Designing a nanobody against an Hpt domain protein from Jiella flava

The target is an Hpt domain-containing protein from the bacterium Jiella flava, possibly represented here by a single domain. The site is a largely helical surface and an adjoining loop, where charged side chains surround a nonpolar patch. The binder is a nanobody of 114 residues.

Target sequence: MTAQPSKTDLIDAKLRTLTEKFRTSTLGDIERLHEIVRDTDSEVGPRRDGMRRIAHSLAGRAGTFGFPKITAAAAELEDAIVAGQEDLEGLLQRLTAAVESELTTETVTTGG

Starting nanobody: QVQLVETGGGLVQPGGSLRLSCTASGFKIEYFKMTWYRQAPGKQRELVAVINADGSSTNYTDSVRGRFTISRDNTKNMVYLQMNSLKPEDTAVYYCNVDTLSSWGQGTQVTVSS

Computed backbone of the complex, before any changes:
């Protein structure tokens, strides 16, 4: 007898799907931030504004999904950009570490 | 599309050596720590080795420390696992991954038997 998924099961599956999309988009955001920091050819203003927008969006999304370390680190990066701080690499590395710490997957997955 | 492809597995006698490779595509590994895992039949997947983004820090599960060496080549977008002094207990499918993803490649089978 096959049980139908309950309403709670369907909600849990949707939350897992949204969380996976967050994981993938966050990987891209971190990569983009590192690329911007390394880019010495583009104008500083647009580069800093690009970083600010990414950090702002990431802080909001991380807060929504309940990842407080990512939220705090992204907000610190955004605040530093707004305040005109020039050396952002340390903050970006702390944000990267927060992502790795809070988004680390469990090792309990079947191989197939 | 993020993809991780493991190669280099095979059948080897106890005491032998193998070198596993992990080729990443769809992202640059250079900004992220990378991890090797393994899963033996009927067991949960376990962490084997970790290497930070620039390769300056590594760590290993106790059962492989001193025998396995994780390394990376960020210019080729690859991670490696050198496995020496292999034991039957090392028999497993080996996987690499970036810590933020929950999707896995096919892995590469390592079988250590006499």
């Amino acid at each position: 007898m096959t049980a139908q998924p309950s309403k709670t099961d369907l909600i849990d599956a949707k939350l897992r799907t949204l969380t996976e999309k967050f994981r993938t988009s966050t990987l891209g955001d971190i990569e983009r931030l590192h690329e911007i920091v390394r880019d010495t050819d583009s104008e500083v203003g647009p580069r800093r504004d690009g970083m600010r927008r990414i950090a702002h969006s990431l802080a909001g999304r991380a807060g929504t999904f309940g990842f407080p370390k990512i939220t705090a680190a992204a907000a610190e990066l955004e605040d530093a950009i707004v305040a005109g701080q020039e050396d952002l690499e340390g903050l970006l590395q702390r944000l990267t570490a927060a992502v790795e710490s809070e988004l680390t997957t469990e090792t309990v997955t079947t191989g197939g | 599309q993020v993809q991780l492809v493991e190669t280099g597995g095979g059948l080897v006698q106890p005491g032998g050596s193998l070198r596993l490779s992990c080729t990443a595509s769809g992202f640059k590994i250079e900004y992220f720590k990378m991890t090797w895992y393994r899963q033996a039949p009927g067991k949960q997947r376990e962490l084997v080795a970790v290497i930070n983004a620039d390769g300056s820090s590594t760590n290993y599960t106790d059962s492989v420390r001193g025998r396995f060496t994780i390394s990376r080549d960020n210019t080729k977008n690859m991670v490696y696992l050198q496995m020496n002094s292999l034991k039957p207990e090392d028999t497993a499918v080996y996987y690499c991954n970036v810590d933020t993803l929950s999707s896995w490649g096919q892995g590469t089978q390592v079988t250590v038997s006499s």

Numbering is sequential along each chain and follows no antibody scheme. Every structure described, and every gain, loss or tie in binding, is computed rather than measured.

At the outset, the binder's CDR1 loop faces target Leu27, Ile30, Glu31, His34, Glu35, Arg38 and Glu100. Its CDR3 loop reaches target Glu20, Leu27, Val99, Leu103 and Thr105. Each round alters the working design, meaning the best so far, and is judged against it. All substitutions are in the binder.

In round 1, the Phe27Thr and Ser102Tyr variant is predicted to bind the target far more weakly. Binder Phe27, in CDR1, only grazes target Glu31, while Ser102, in CDR3, hydrogen bonds to target Glu20 and rests against Thr105. The variant cannot be placed reliably on the target, so its contacts are unknown. Either removing one ring or adding the other could be responsible.

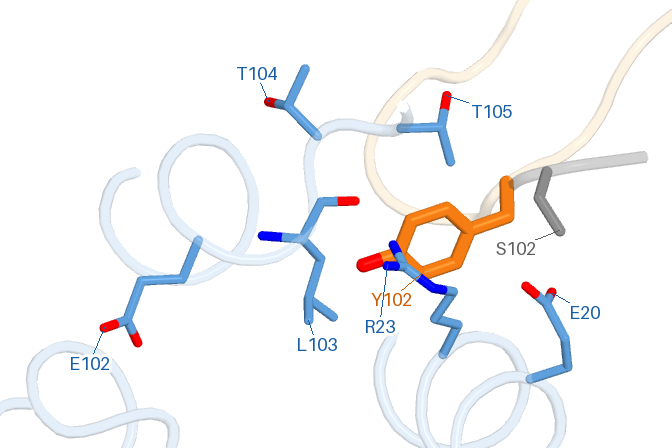
Ser102Tyr overlaid on the earlier pose near target Glu20, Arg23 and Thr105, with the old side chain gray, the new one orange and target residues blue. Here and below, any dashes link polar atoms that lie close in one sampled model; the description keeps to bonds found in a majority of the models.

In round 2, Lys28Arg with Thr100Tyr gives a modelled interaction that loses much of the working design's strength. Binder Lys28 lies against target Glu31 and forms a salt bridge with Glu35, and binder Thr100 touches target Val99 and Leu103. No dependable pose emerges. Tyrosine may be too bulky for that nonpolar patch, though the pair cannot separate the two effects.

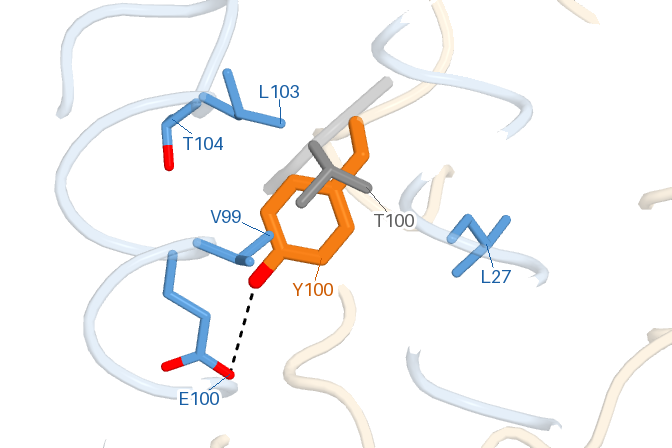
Thr100Tyr beside target Leu27, Val99 and Leu103.

Round 3 alters the binder by Phe27Tyr and Thr100Gly, and its predicted grip loosens greatly. The first adds a hydroxyl to a ring at the edge of the interface. The second removes the side chain that meets target Val99 and Leu103 and makes CDR3 more flexible. Either could explain why the complex becomes uncertain.

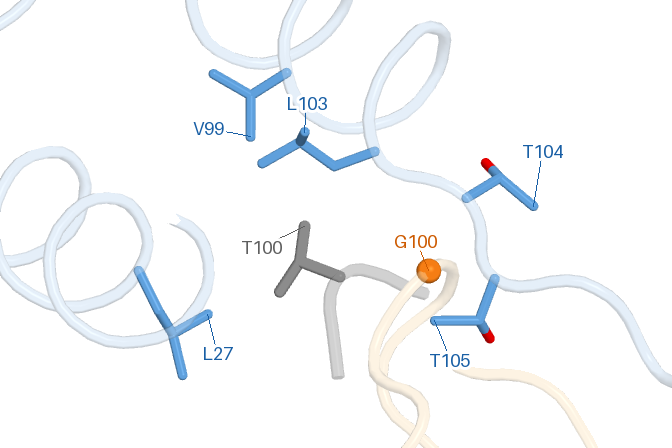
Thr100Gly overlaid on the earlier pose, with target Leu27, Val99 and Leu103.

In round 4, the model suggests that Lys28Arg alone leaves affinity lower than before. Arginine keeps the positive charge that pairs with target Glu35, yet the pose is unreliable, so its broader, flat tip may fit less well beside target Glu31. The loss is smaller than in round 2, which suggests that Thr100Tyr adds a cost of its own.

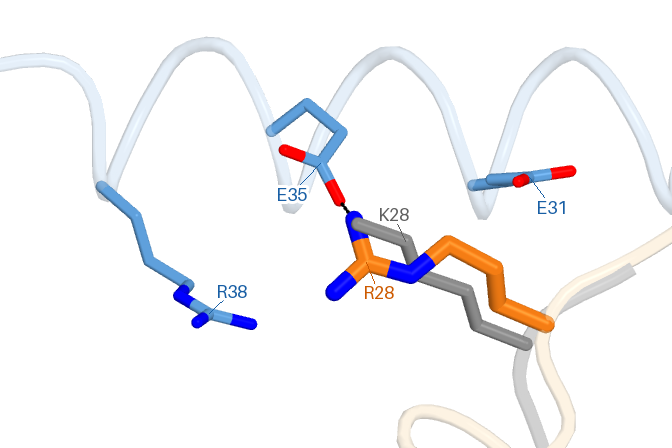
Lys28Arg with target Glu31, Glu35 and Arg38.

In round 5, Glu30Asn with Asp99Tyr brings a large loss of predicted affinity. Binder Glu30 forms a salt bridge with target Arg38, which neutral asparagine cannot reproduce. Binder Asp99 hydrogen bonds to target Thr105, backbone to backbone, and a large ring might disturb that approach. Without a trustworthy pose, both explanations remain inferences.

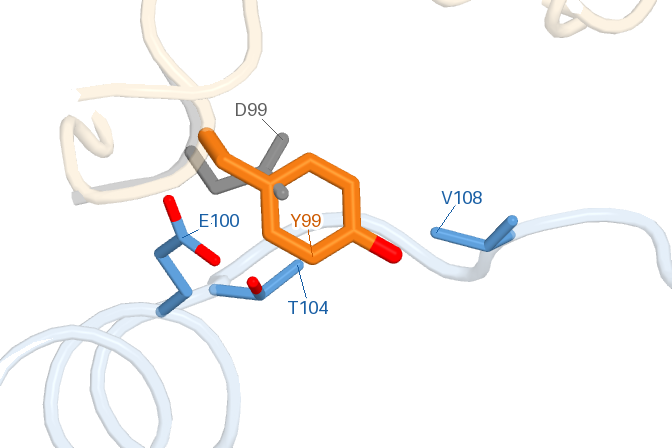
Asp99Tyr near target Glu100, Thr104 and Val108.

Given Phe27Gly in round 6, the model expects greatly diminished binding. The slight contact between binder Phe27 and target Glu31 does not explain so large an effect, and the variant has no settled pose. In antibody domains this ring often supports CDR1 from within, so glycine may let the loop lose its shape. Threonine in round 1 could do likewise.

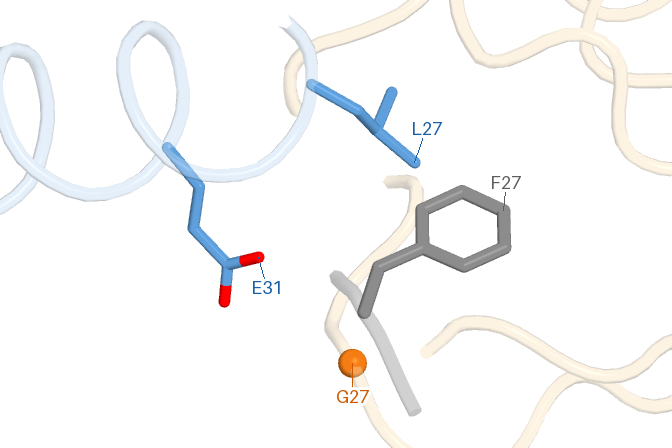
Phe27Gly overlaid on the earlier pose, with target Leu27 and Glu31.

In round 7, the Tyr31Asn and Leu101Val variant probably binds much worse, according to the model. Binder Tyr31 lies against target Glu31, His34, Glu35 and Arg38 and hydrogen bonds to the last two. Binder Leu101 contacts target Leu27, and its backbone bonds to Thr105. Both replacements are shorter and may fall short of their partners, but no firm placement is available to confirm this.

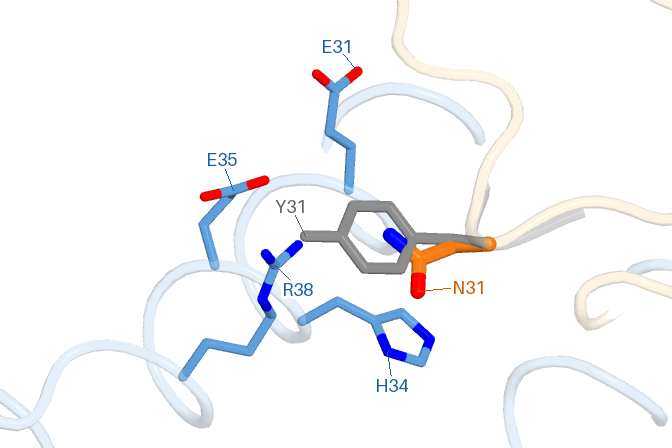
Tyr31Asn overlaid on the earlier pose, among target Glu31, His34, Glu35 and Arg38.

In round 8, Tyr31Asn with Phe32Tyr yields a computed interaction far weaker than that of the working design, again with an uncertain pose. Binder Phe32 sits on target Leu27 and Ile30, where an added hydroxyl may find no polar partner. Tyr31Asn is common to this round and the previous one, which casts suspicion on it without isolating it.

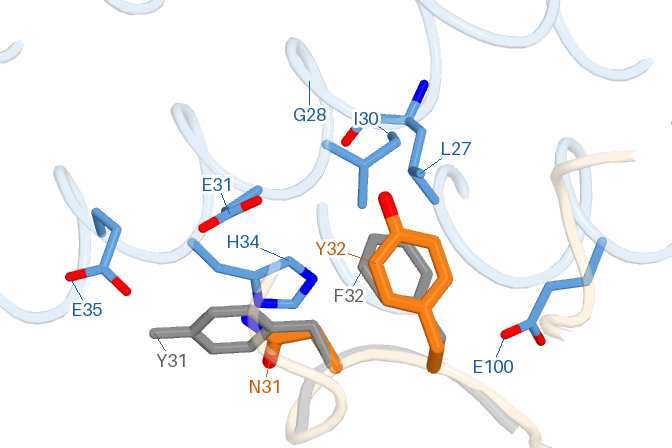
Phe32Tyr and Tyr31Asn overlaid on the earlier pose, near target Leu27, Ile30, Glu31 and His34.

Round 9 alters the binder by Lys33Gly, and its modelled hold becomes much looser. Binder Lys33 rests against target Glu100 and hydrogen bonds to it through the backbone. Glycine could in principle keep that bond, but the variant finds no convincing position. The side chain may therefore matter for packing or for steadying the backbone.

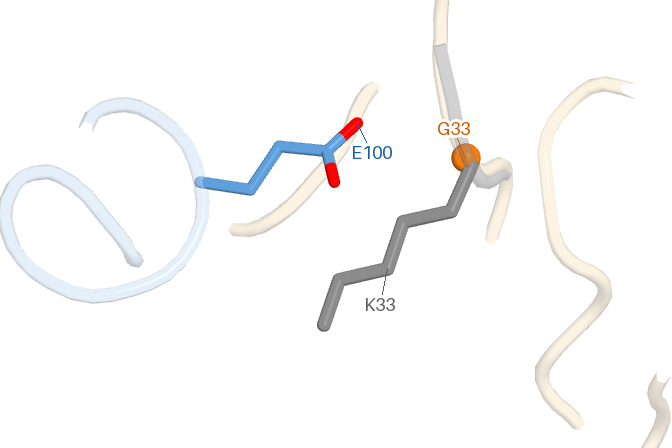
Lys33Gly overlaid on the earlier pose, beside target Glu100.

In round 10, the model suggests that Asp99Ser with Thr100Leu leaves affinity higher than before. Binder Leu100 keeps threonine's contacts with target Val99 and Leu103, reaches Leu27 as well, and gains a backbone hydrogen bond to Arg23. Binder Ser99 makes a backbone bond to target Thr104 in place of the one to Thr105. Binder Leu101 also loses its bond to target Thr105 and now touches Arg23. A larger aliphatic side chain plausibly fills the nonpolar patch better, although the credit belongs to the pair. Both substitutions enter the working design.

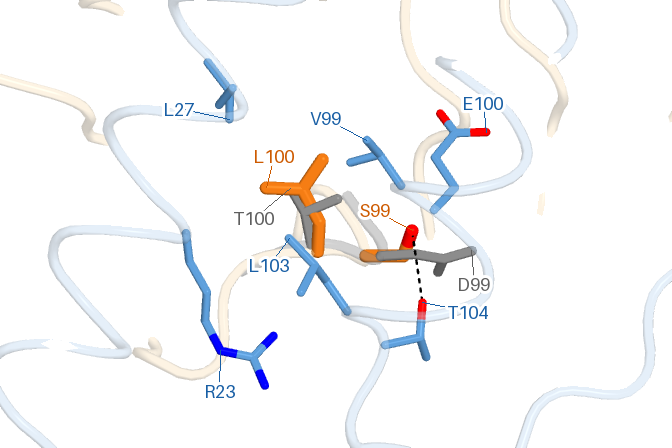
Thr100Leu and Asp99Ser with target Arg23, Leu27, Val99, Leu103 and Thr104.

In round 11, Lys28Ser with Leu101Glu leads to a steep fall in predicted affinity. Serine cannot keep binder Lys28's salt bridge with target Glu35. Binder Leu101 lies against target Arg23 and Leu27, and although glutamate might pair with the arginine, it would bring a charge to the leucine. The pose is too uncertain to show which matters.

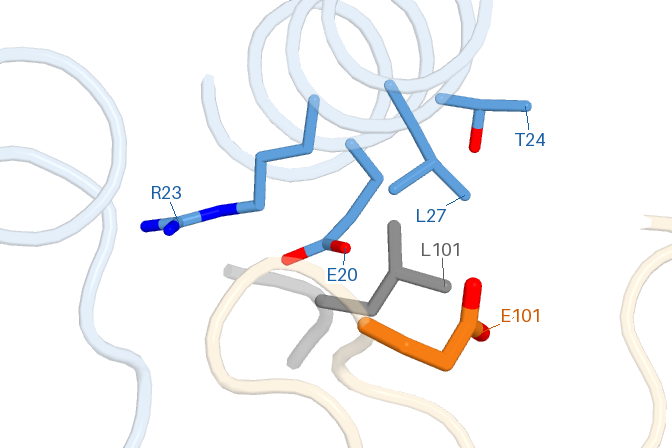
Leu101Glu near target Glu20, Arg23, Thr24 and Leu27.

Given Leu100Ile in round 12, the model expects improved binding. Binder Ile100 retains the backbone bond to target Arg23 and the contacts with Leu27 and Val99, and trades packing on Leu103 for packing on Arg23. Since the two side chains are isomers, shape is the likely cause: isoleucine branches nearer the backbone, as threonine does, while remaining wholly nonpolar. It is carried forward.

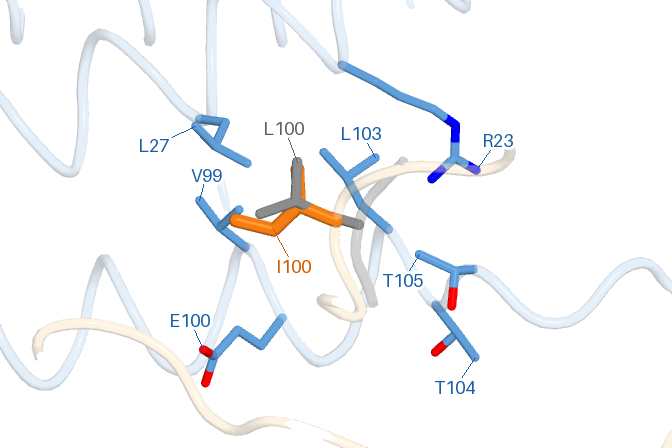
Leu100Ile among target Arg23, Leu27, Val99 and Leu103.

In round 13, the Ala53Ser and Ser99Asp variant is predicted to bind better. Binder position 53, in CDR2, makes no lasting target contact with either side chain. Binder Ser99 by now only brushes the target, whereas the restored Asp99 bonds to target Thr104, backbone to backbone. Binder Val2 gains contact with target Leu27, and binder Lys28 loses packing against target Glu35. The backbone bond may explain the gain, but an indirect effect of Ser53 cannot be excluded. Both substitutions are kept.

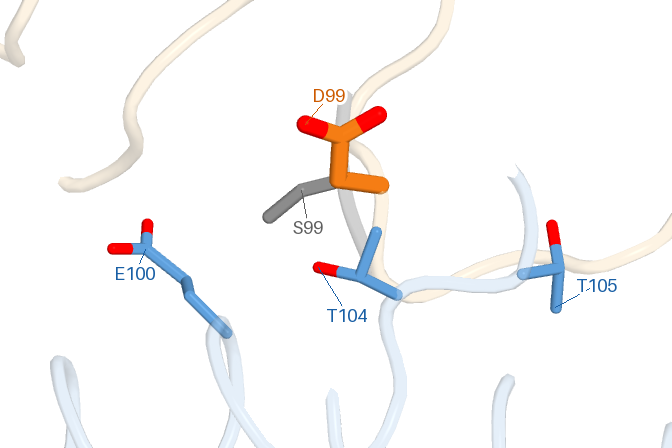
Ser99Asp with target Glu100, Thr104 and Thr105.

In round 14, Lys33Glu with Ile100Asp gives an interaction expected to lose a great deal of strength. The first puts a negative charge against target Glu100. The second replaces the isoleucine resting on target Arg23, Leu27, Val99 and Glu100 with a short acid. Charge repulsion and lost nonpolar packing are both plausible, and no reliable complex is obtained.

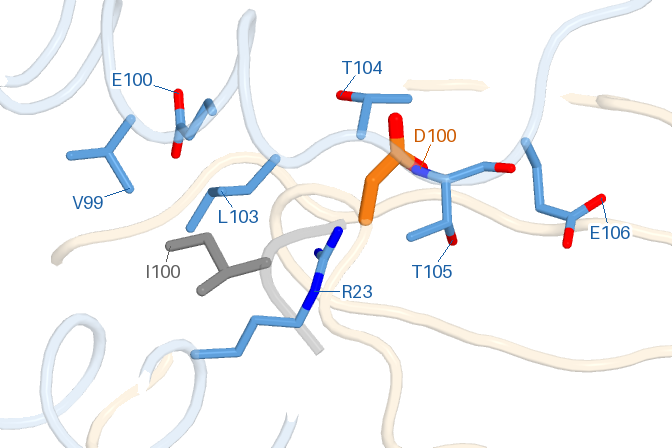
Ile100Asp overlaid on the earlier pose, near target Arg23, Val99, Glu100 and Leu103.

Round 15 alters the binder by Phe32Asp and Leu101Tyr, and its computed grip slackens sharply. Binder Phe32 covers target Leu27, Ile30 and Glu31, a surface that offers aspartate only nonpolar groups and a like charge. Tyrosine may also be too large for binder Leu101's place against target Arg23 and Leu27. The variant's own contacts remain unresolved.

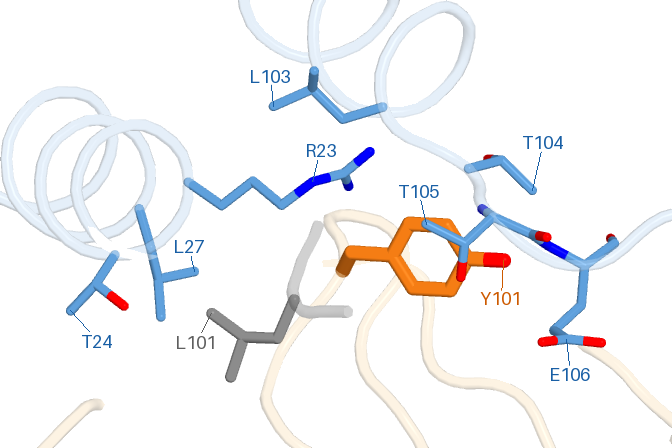
Leu101Tyr overlaid on the earlier pose, near target Arg23, Thr24 and Leu27.

In round 16, the model suggests that Lys33Asn with Leu101Tyr leaves affinity far lower than before. Binder Asn33 keeps the packing and backbone bond with target Glu100 and adds another hydrogen bond to it. Binder Tyr101, however, has no stable target contact, giving up Arg23 and Leu27. Binder Ile100 picks up target Leu103, while binder Phe32 loses target Glu31. The contacts point to the tyrosine as the likelier cause, though the loss of lysine's charge may contribute.

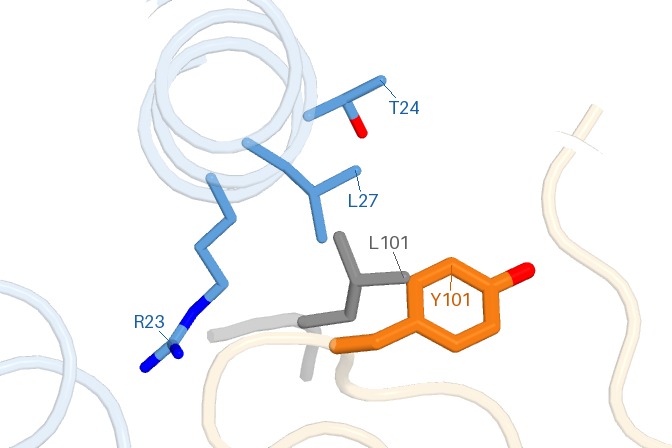
Leu101Tyr with target Arg23, Thr24 and Leu27.

In round 17, Ser102Ala leaves predicted affinity about level. In the working design, binder Ser102 makes only marginal contact with target Glu20, Arg23 and Thr105, and alanine settles against Arg23. The hydroxyl apparently contributes little in this setting. With no clear gain, serine stays.

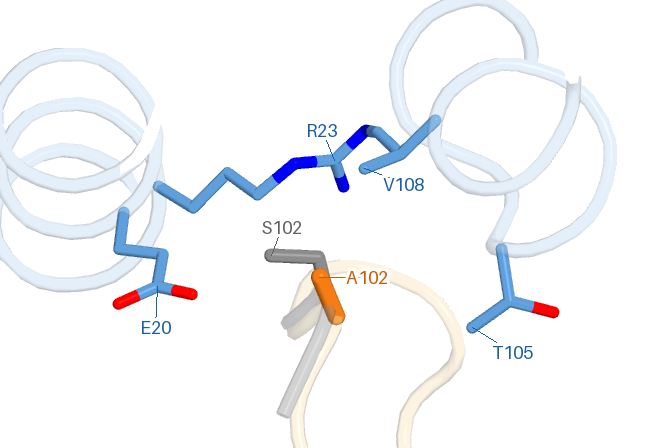
Ser102Ala near target Glu20, Arg23 and Thr105.

The best design overall is the one from round 13. Because position 99 returns to aspartate, it differs from the start only by Ala53Ser and Thr100Ile. It is predicted to bind far better than the starting nanobody, and its interface is modelled with confidence.

Final nanobody: QVQLVETGGGLVQPGGSLRLSCTASGFKIEYFKMTWYRQAPGKQRELVAVINSDGSSTNYTDSVRGRFTISRDNTKNMVYLQMNSLKPEDTAVYYCNVDILSSWGQGTQVTVSS

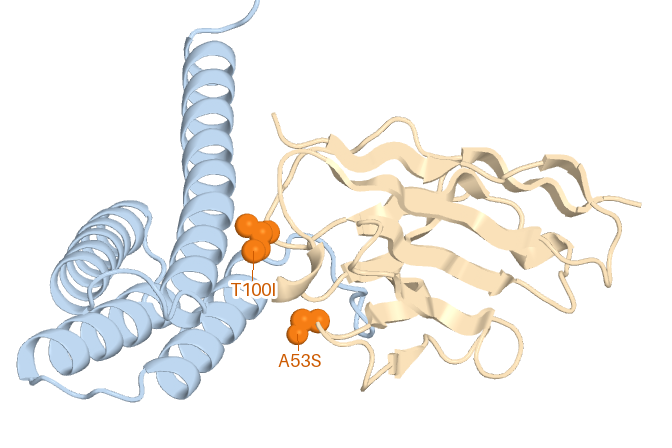
The whole final complex, with the target pale blue, the binder pale orange and the side chains that differ from the start as orange spheres.

The predictions favor a binder that covers target Leu27 and its neighbors with closely fitting nonpolar side chains. Isoleucine is the preferred residue tried at binder position 100, against target Arg23, Leu27 and Val99, flanked by binder Leu101 and Phe32. Binder Val2, Phe27 and Val98 also touch target Leu27 in the final model, and the ring of Phe27 may support CDR1 as well.

Around this core, the favored design pairs binder Lys28 with target Glu35 and binder Glu30 with target Arg38, and lays binder Tyr31 across target Glu31, His34, Glu35 and Arg38. Binder Lys33 meets target Glu100, and the backbone of binder Asp99 meets target Thr104. Framework residues Tyr37, Arg45 and Trp104 contact target Glu106, with Arg45 forming a salt bridge, though these positions are untested. Binder position 102 accepts serine or alanine.

The predictions most directly disfavor glycine at binder positions 27 and 33 and arginine at 28. On the less certain evidence of paired substitutions, they also argue against acids at 32, 33, 100 and 101, tyrosine at 100 and 101, and asparagine in place of Tyr31.